Mutations in a nanobody directed at 4a-hydroxytetrahydrobiopterin dehydratase

The nanobody covers a mostly helical surface on 4a-hydroxytetrahydrobiopterin dehydratase from Sessilibacter corallicola. Charged and nonpolar side chains lie close together here, bordered by loop residues near both ends of the chain.

Target sequence: MSQYSQMNERDIDQELSRLIGWIKIESEGIAKLEKVFSYRDYQQAVQSAQRVADLADEHNHHPLLIIEWGKLTVQWWTHSANGLSETDFNLARATDDLLFVPQ

Starting nanobody sequence: QVQLQESGGGLVQPGGSLRLSCAASGSTSSIFSMGWYRQVPGKERELVATIRTDGGARFADSARGRFTISRGNAKNTVYLQMNNLKPEDTAVYYCWSLSLGKIVTDTWGQGTQVTVSS

Numbering runs sequentially along each chain and follows no antibody scheme. Every structure and every binding outcome here comes from computation, not measurement. Each mutant is built on, and compared with, the best design so far, called the template. Mutations are always in the binder, and target residues are identified as such.

In the starting model, binder CDR1 and CDR2 gather around target D97, while CDR3 lies across target H59, N90, L91, R93 and A94. The binder's framework reaches target S17, R18 and I20.

The first mutant combines R52H, R58H and T105H, and it is predicted to underperform the template by a wide margin. In the template, CDR2 residue R52 hydrogen-bonds to the backbone of target D97 and R58 forms a salt bridge with its side chain, while T105 in CDR3 only grazes target N90. The mutant has no reliable docked model. Histidine is shorter than arginine and mostly neutral, so it may fail to replace those bonds, though the three mutations cannot be judged separately.

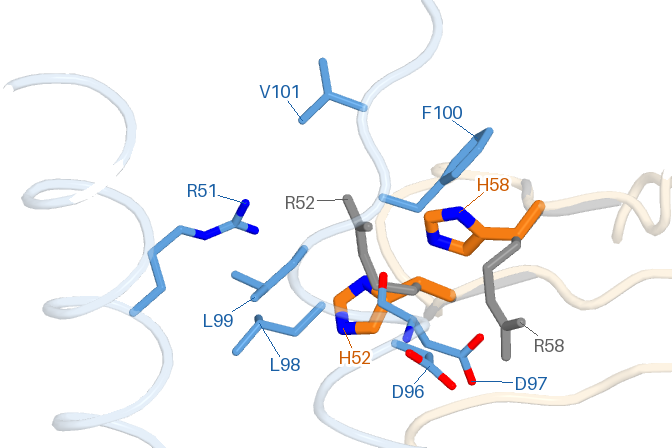
R52H and R58H, overlaid on the template's pose near target R51, D96, D97 and F100, with old side chains in gray, new ones in orange and target residues in blue. Dashes in these pictures mark polar contacts in a single prediction; a bond that most other predictions lack is treated as absent in the text.

In silico, F32W should sharply lower affinity for the target. F32, in CDR1, rests against the nonpolar target residues A94 and L98, and with tryptophan the binder no longer settles into a credible position. Both side chains are aromatic, so the larger ring may simply not fit.

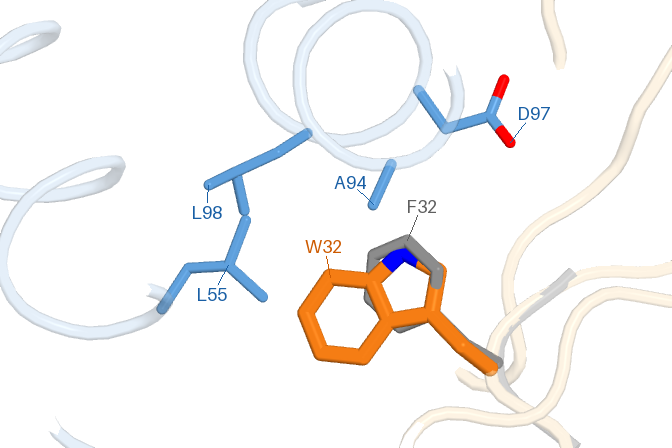
F32W beside target L55, A94, D97 and L98.

The R58L mutant is predicted to bind much less strongly. Besides pairing with target D97, R58 lies against target D96 and F100. Leucine offers a nonpolar surface but no charge to meet the aspartates, and no dependable complex emerges. As a lone mutation, it points to a need for arginine's charge, its reach, or both.

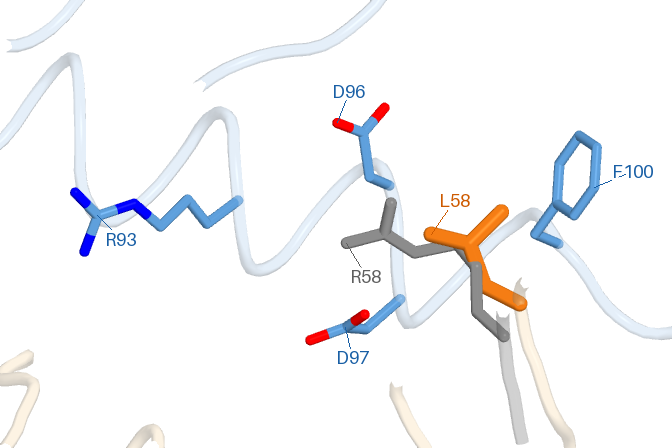
R58L beside target R93, D96, D97 and F100.

With S33R, W96F and L98G together, computed affinity sinks far below that of the template. S33 in CDR1 hydrogen-bonds to target D97. In CDR3, W96 leans on target R93, and binder L98 covers target N90, R93 and A94. The mutant's placement is uncertain. Crowding by arginine and the packing lost with the smaller side chains are both plausible causes.

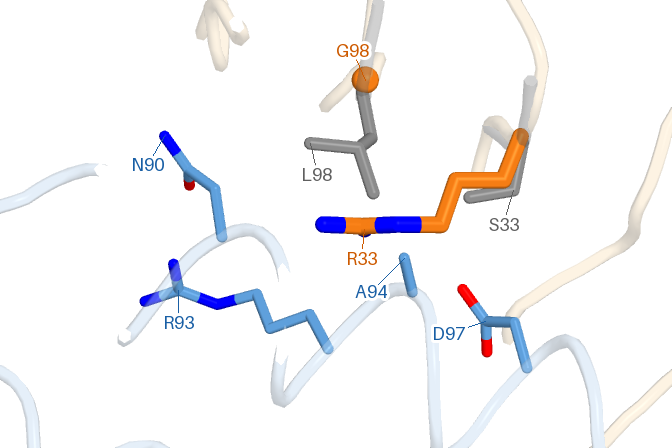
S33R and L98G, overlaid on the template's pose near target N90, R93, A94 and D97.

When D106S is assessed, the binder is predicted to outperform the template. This CDR3 position exchanges a salt bridge with target R93 for a hydrogen bond to target N90. Elsewhere, binder R52 gains a hydrogen bond to the backbone of target F100, and framework L47 loses contact with target I20. A small neutral hydroxyl may be easier to accommodate than a carboxylate, which is costly to strip of water even when it finds a partner. D106S is carried into the template.

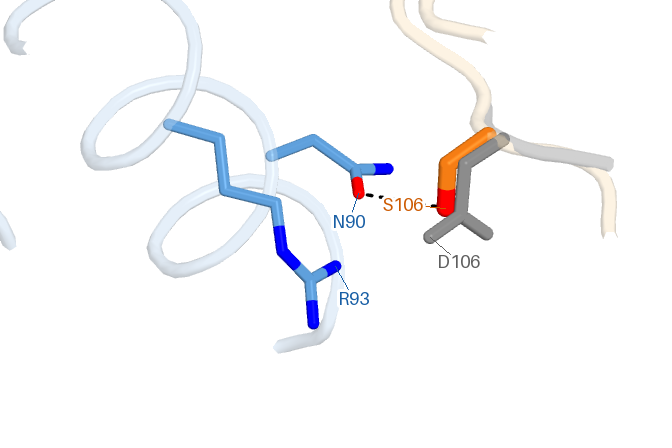
D106S beside target N90 and R93.

In silico, the combination of F32K, S33R and R58F should greatly reduce affinity. It puts a charge where F32 meets the nonpolar target A94 and L98, and removes both the S33 hydrogen bond and the R58 salt bridge to target D97. No trustworthy binding mode is found, and any of these changes could be responsible.

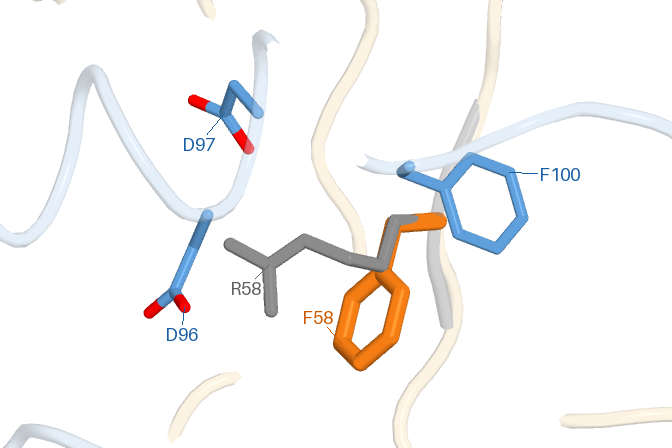
R58F, overlaid on the template's pose near target D96, D97 and F100.

The F32I mutant is expected to bind far more weakly. Isoleucine keeps the position facing target A94 and L98 nonpolar, yet the model cannot place the binder with confidence. Together with F32W, this suggests that the site depends on the size and flat shape of phenylalanine as well as its hydrophobicity.

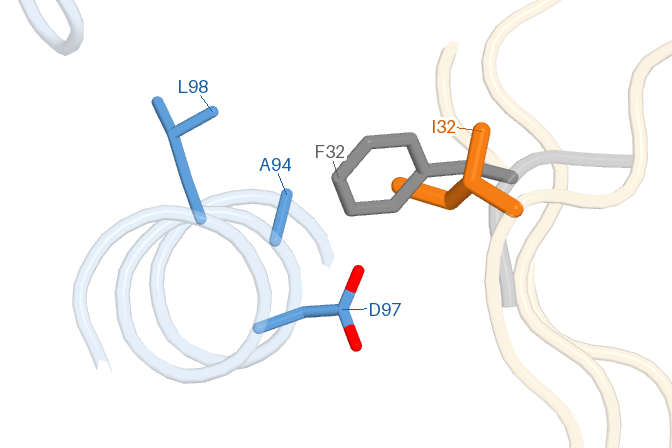
F32I beside target A94, D97 and L98.

The predicted affinity of the S106R mutant falls well below the template's. The serine that hydrogen-bonds to target N90 gives way to a long cation near target R93, and no convincing pose remains. Repulsion or crowding would fit the ranking at this position, with serine first, aspartate second and arginine last.

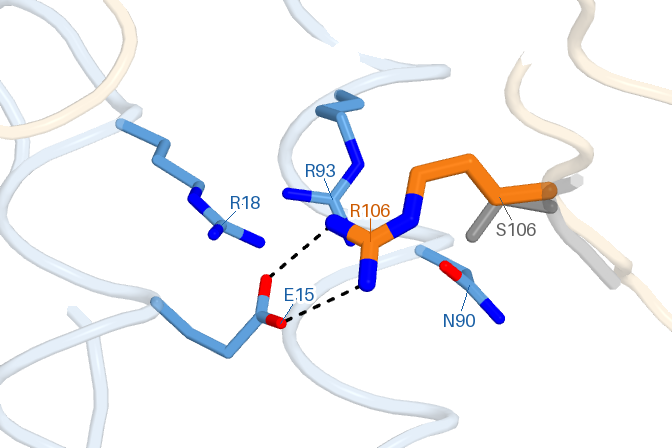
S106R beside target E15, R18, N90 and R93.

Assessed with G56P, R58N and L100I, the binder is expected to fall far short of the template. In CDR2, G56 only brushes target P102 and R58 pairs with target D97, while L100 in CDR3 rests on target A94. The mutant's orientation is unresolved. Losing the arginine may be explanation enough, so little can be concluded about proline or isoleucine.

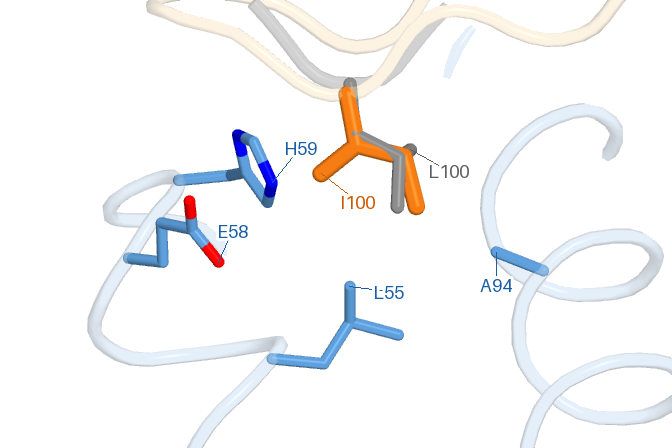
L100I beside target L55, E58, H59 and A94.

In silico, L98Y should weaken binding considerably. Binder L98 fits against target N90, R93 and A94 on the face of a helix, and the tyrosine mutant yields no reliable complex. A long, rigid ring with a polar tip may be too much for a space that leucine fills.

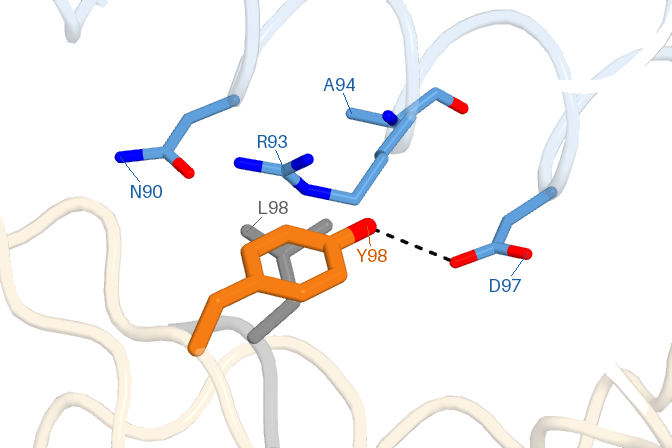
L98Y beside target N90, R93, A94 and D97.

The mutant carrying F32S, S33E and R52N is predicted to bind much less strongly. It gives up the ring that covers target A94 and L98, puts a negative charge in place of the serine bonded to target D97, and shortens the side chain that reaches the backbone of target D97 and F100. It has no well-defined pose. Repulsion between the acids is one possible contributor among several.

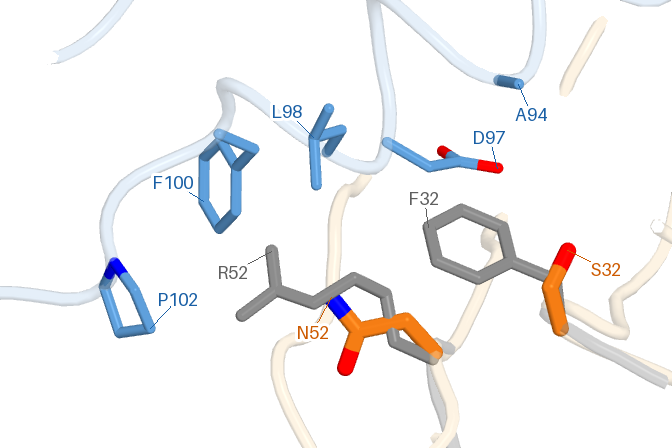
R52N and F32S, overlaid on the template's pose near target A94, D97, L98, F100 and P102.

With F32Y, S33I and R58L, modelled affinity drops far below the template's. Tyrosine adds a hydroxyl near target A94 and L98, and neither isoleucine nor leucine can make the polar bonds that S33 and R58 form with target D97. Docking is again uncertain. Because R58L is already damaging alone, this is no clean test of the other two mutations.

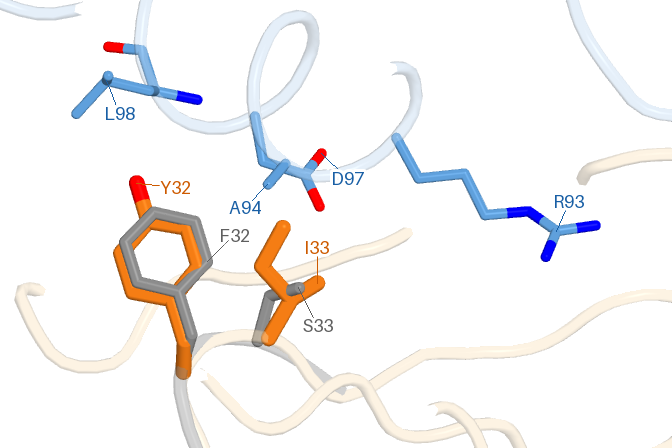
F32Y and S33I, overlaid on the template's pose near target R93, A94, D97 and L98.

When G56S is assessed, the binder is predicted to underperform the template. Glycine makes only glancing contact with target P102, and serine makes no persistent contact at all. Binder F32 and L100 both leave target A94, although L100 picks up target L55 and binder R52 gains a hydrogen bond to the backbone of target L98. The effect looks indirect, perhaps because glycine permits a CDR2 conformation that serine disturbs.

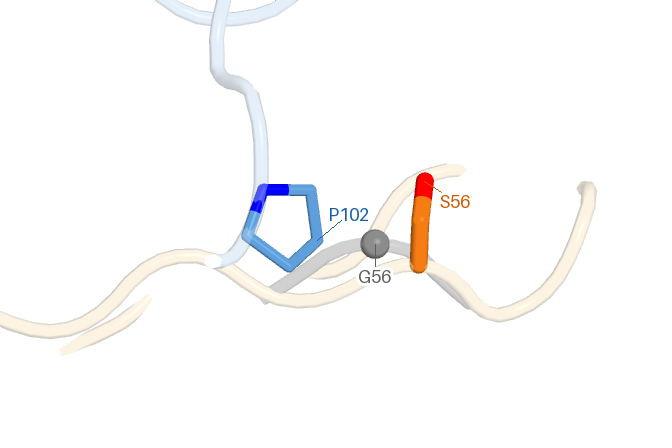
G56S near target P102.

In silico, R58L, now made on the template containing S106, should lower affinity steeply. The arginine's salt bridge to target D97 and its packing on target F100 are again at stake, and again no credible complex forms. The gain from D106S does not appear to make this arginine dispensable.

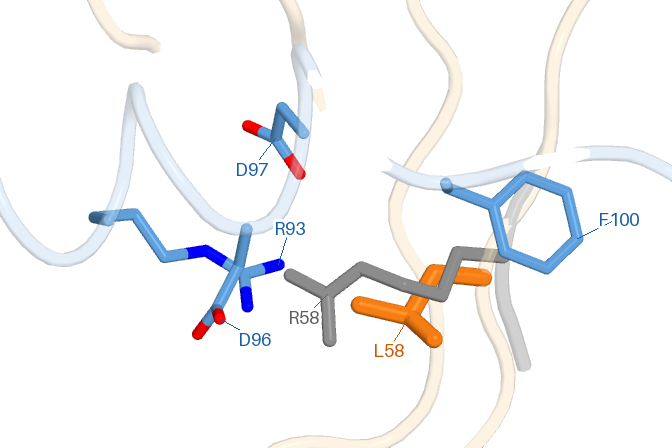
R58L beside target R93, D96, D97 and F100.

The mutant combining F59W, W96Y and V104H is predicted to bind much more strongly. At the edge of CDR2, F59 has no lasting contact, whereas W59 lies against target F100 and P102, nonpolar rings well suited to a broad indole. Y96 keeps the contact with target R93. In CDR3, H104 retains valine's packing on target H59, L91 and N90 and its backbone hydrogen bond to the last of these. It also touches target T87 and bonds through its backbone to target Q3.

Elsewhere, binder F32 moves from target L98 to L55, binder L47 regains target I20, and binder L100 leaves target A94. Binder R52 packs against target L98 but loses its bond to the backbone of target F100. The wider coverage plausibly explains the gain, although no single mutation can be credited. All three enter the template.

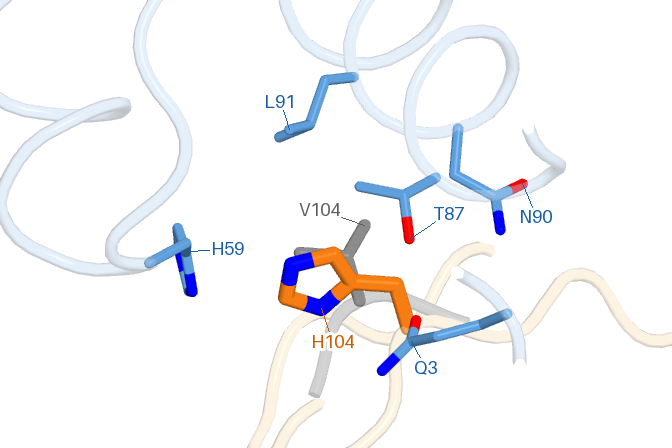
V104H beside target Q3, H59, T87, N90 and L91.

The computed affinity of the T50L, R58L and T105Y mutant sinks far below that of the new template. T50 in CDR2 hydrogen-bonds to target D97, R58 now forms salt bridges with both target D96 and D97, and T105 scarcely meets target N90. The mutant cannot be placed reliably. Two leucines would leave the acidic pair short of polar partners, and the effect of the tyrosine cannot be separated out.

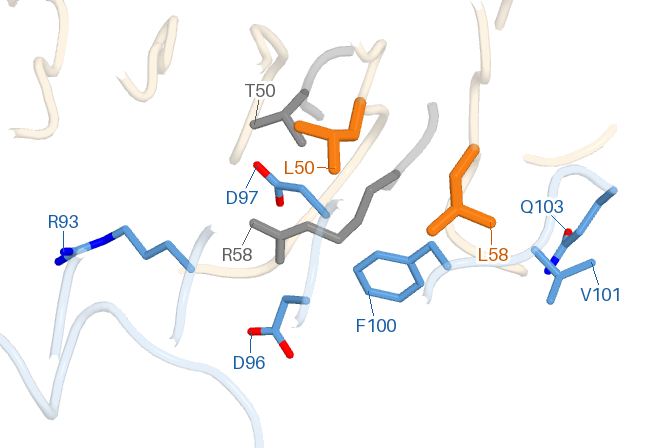
R58L and T50L beside target R93, D96, D97 and F100.

Assessed with W59F, Y96W and I103K, the binder is predicted to perform far worse than the template. F59 only skims target F100 and no longer reaches target P102. W96 still contacts target R93, and K103 in CDR3 lies against target Q3 as isoleucine does. The clearest loss is at position 59, which supports a role for tryptophan there without isolating it.

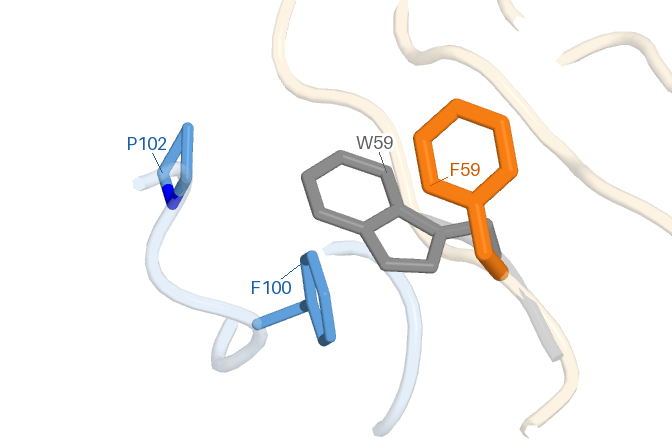
W59F beside target F100 and P102.

In silico, S33H, R58K and L98Y together should reduce affinity markedly. They alter the serine bonded to target D97, the arginine paired with target D96 and D97, and the leucine set against target N90, R93 and A94. No dependable pose results. Lysine keeps the charge but lacks arginine's flat hydrogen-bonding group. Since L98Y is harmful alone, however, whether lysine could serve remains open.

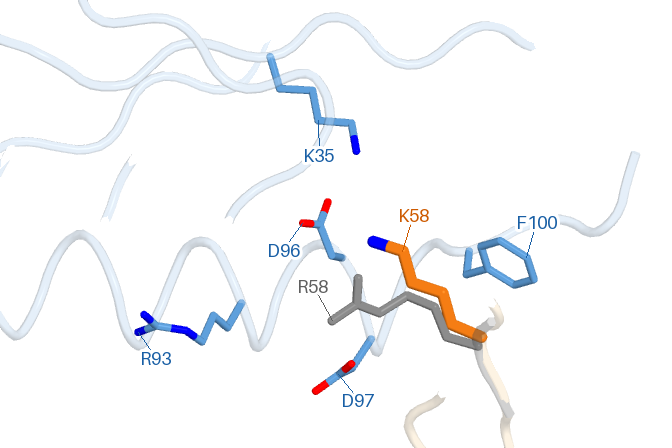
R58K, overlaid on the template's pose near target R93, D96, D97 and F100.

The mutant with A57M, I103K and H104I is predicted to bind more strongly. M57 in CDR2, like the alanine it replaces, only grazes target F100, and K103 has less contact with target Q3 than isoleucine has. I104 keeps the backbone hydrogen bonds to target Q3 and N90 and the packing on target H59, T87, N90 and L91. Framework R45 gains packing against target R18, while binder F32 leaves target L55 and binder K102 loses a backbone bond to target Q3. Isoleucine may suit the neighborhood of target L91 better than histidine, but the contacts do not clearly explain the gain. All three mutations are kept.

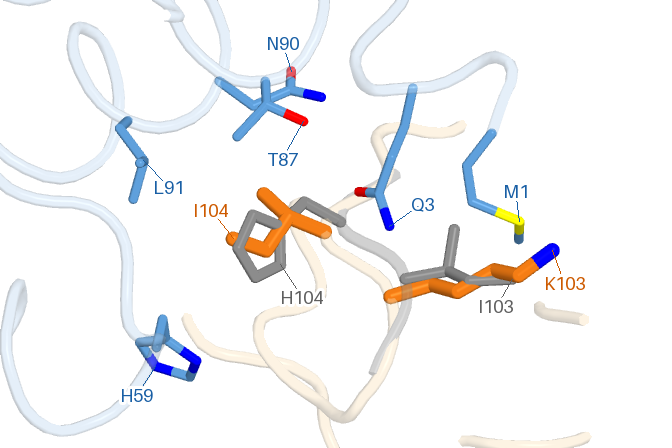
H104I and I103K beside target Q3, H59, T87, N90 and L91.

This mutant is the best design overall and is predicted to bind far better than the starting nanobody, with a confidently modelled interface. It differs from the start by A57M, F59W, W96Y, I103K, V104I and D106S.

Final nanobody sequence: QVQLQESGGGLVQPGGSLRLSCAASGSTSSIFSMGWYRQVPGKERELVATIRTDGGMRWADSARGRFTISRGNAKNTVYLQMNNLKPEDTAVYYCYSLSLGKKITSTWGQGTQVTVSS

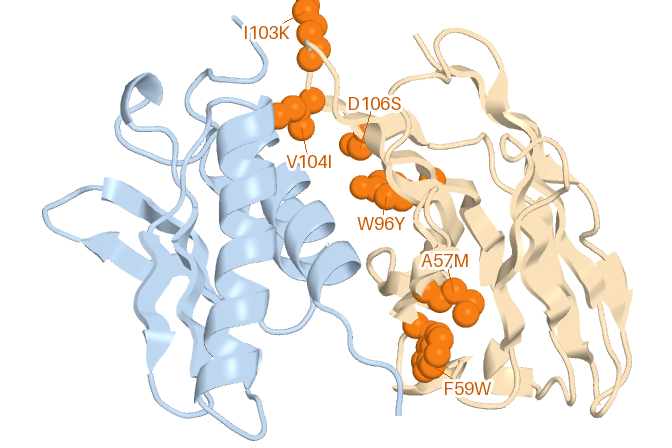
The whole final complex, with the target in pale blue, the binder in pale orange and the side chains that differ from the start as orange spheres.

The predictions favor a binder that surrounds target D97 with polar partners. Binder S33 and T50 offer small hydroxyl groups, R52 bonds to the target backbone, and R58 pairs with both target D96 and D97. Arginine at 58 has the firmest support, since the other three positions are changed only in combinations. Next to this cluster, the models prefer closely fitting nonpolar side chains, with binder F32 on target A94 and binder L98 across target N90, R93 and A94.

The predicted gains come from around this center. They favor a small neutral hydroxyl at binder position 106, facing target N90. On evidence from combined mutations, they also favor tryptophan at 59 over target F100 and P102, tyrosine at 96 against target R93, and isoleucine at 104 among target H59, T87, N90 and L91. The computed results argue against removing the charge at 58, replacing the phenylalanine at 32 with a larger or branched side chain, enlarging 98 to tyrosine, placing arginine at 106 and, less severely, exchanging glycine 56 for serine.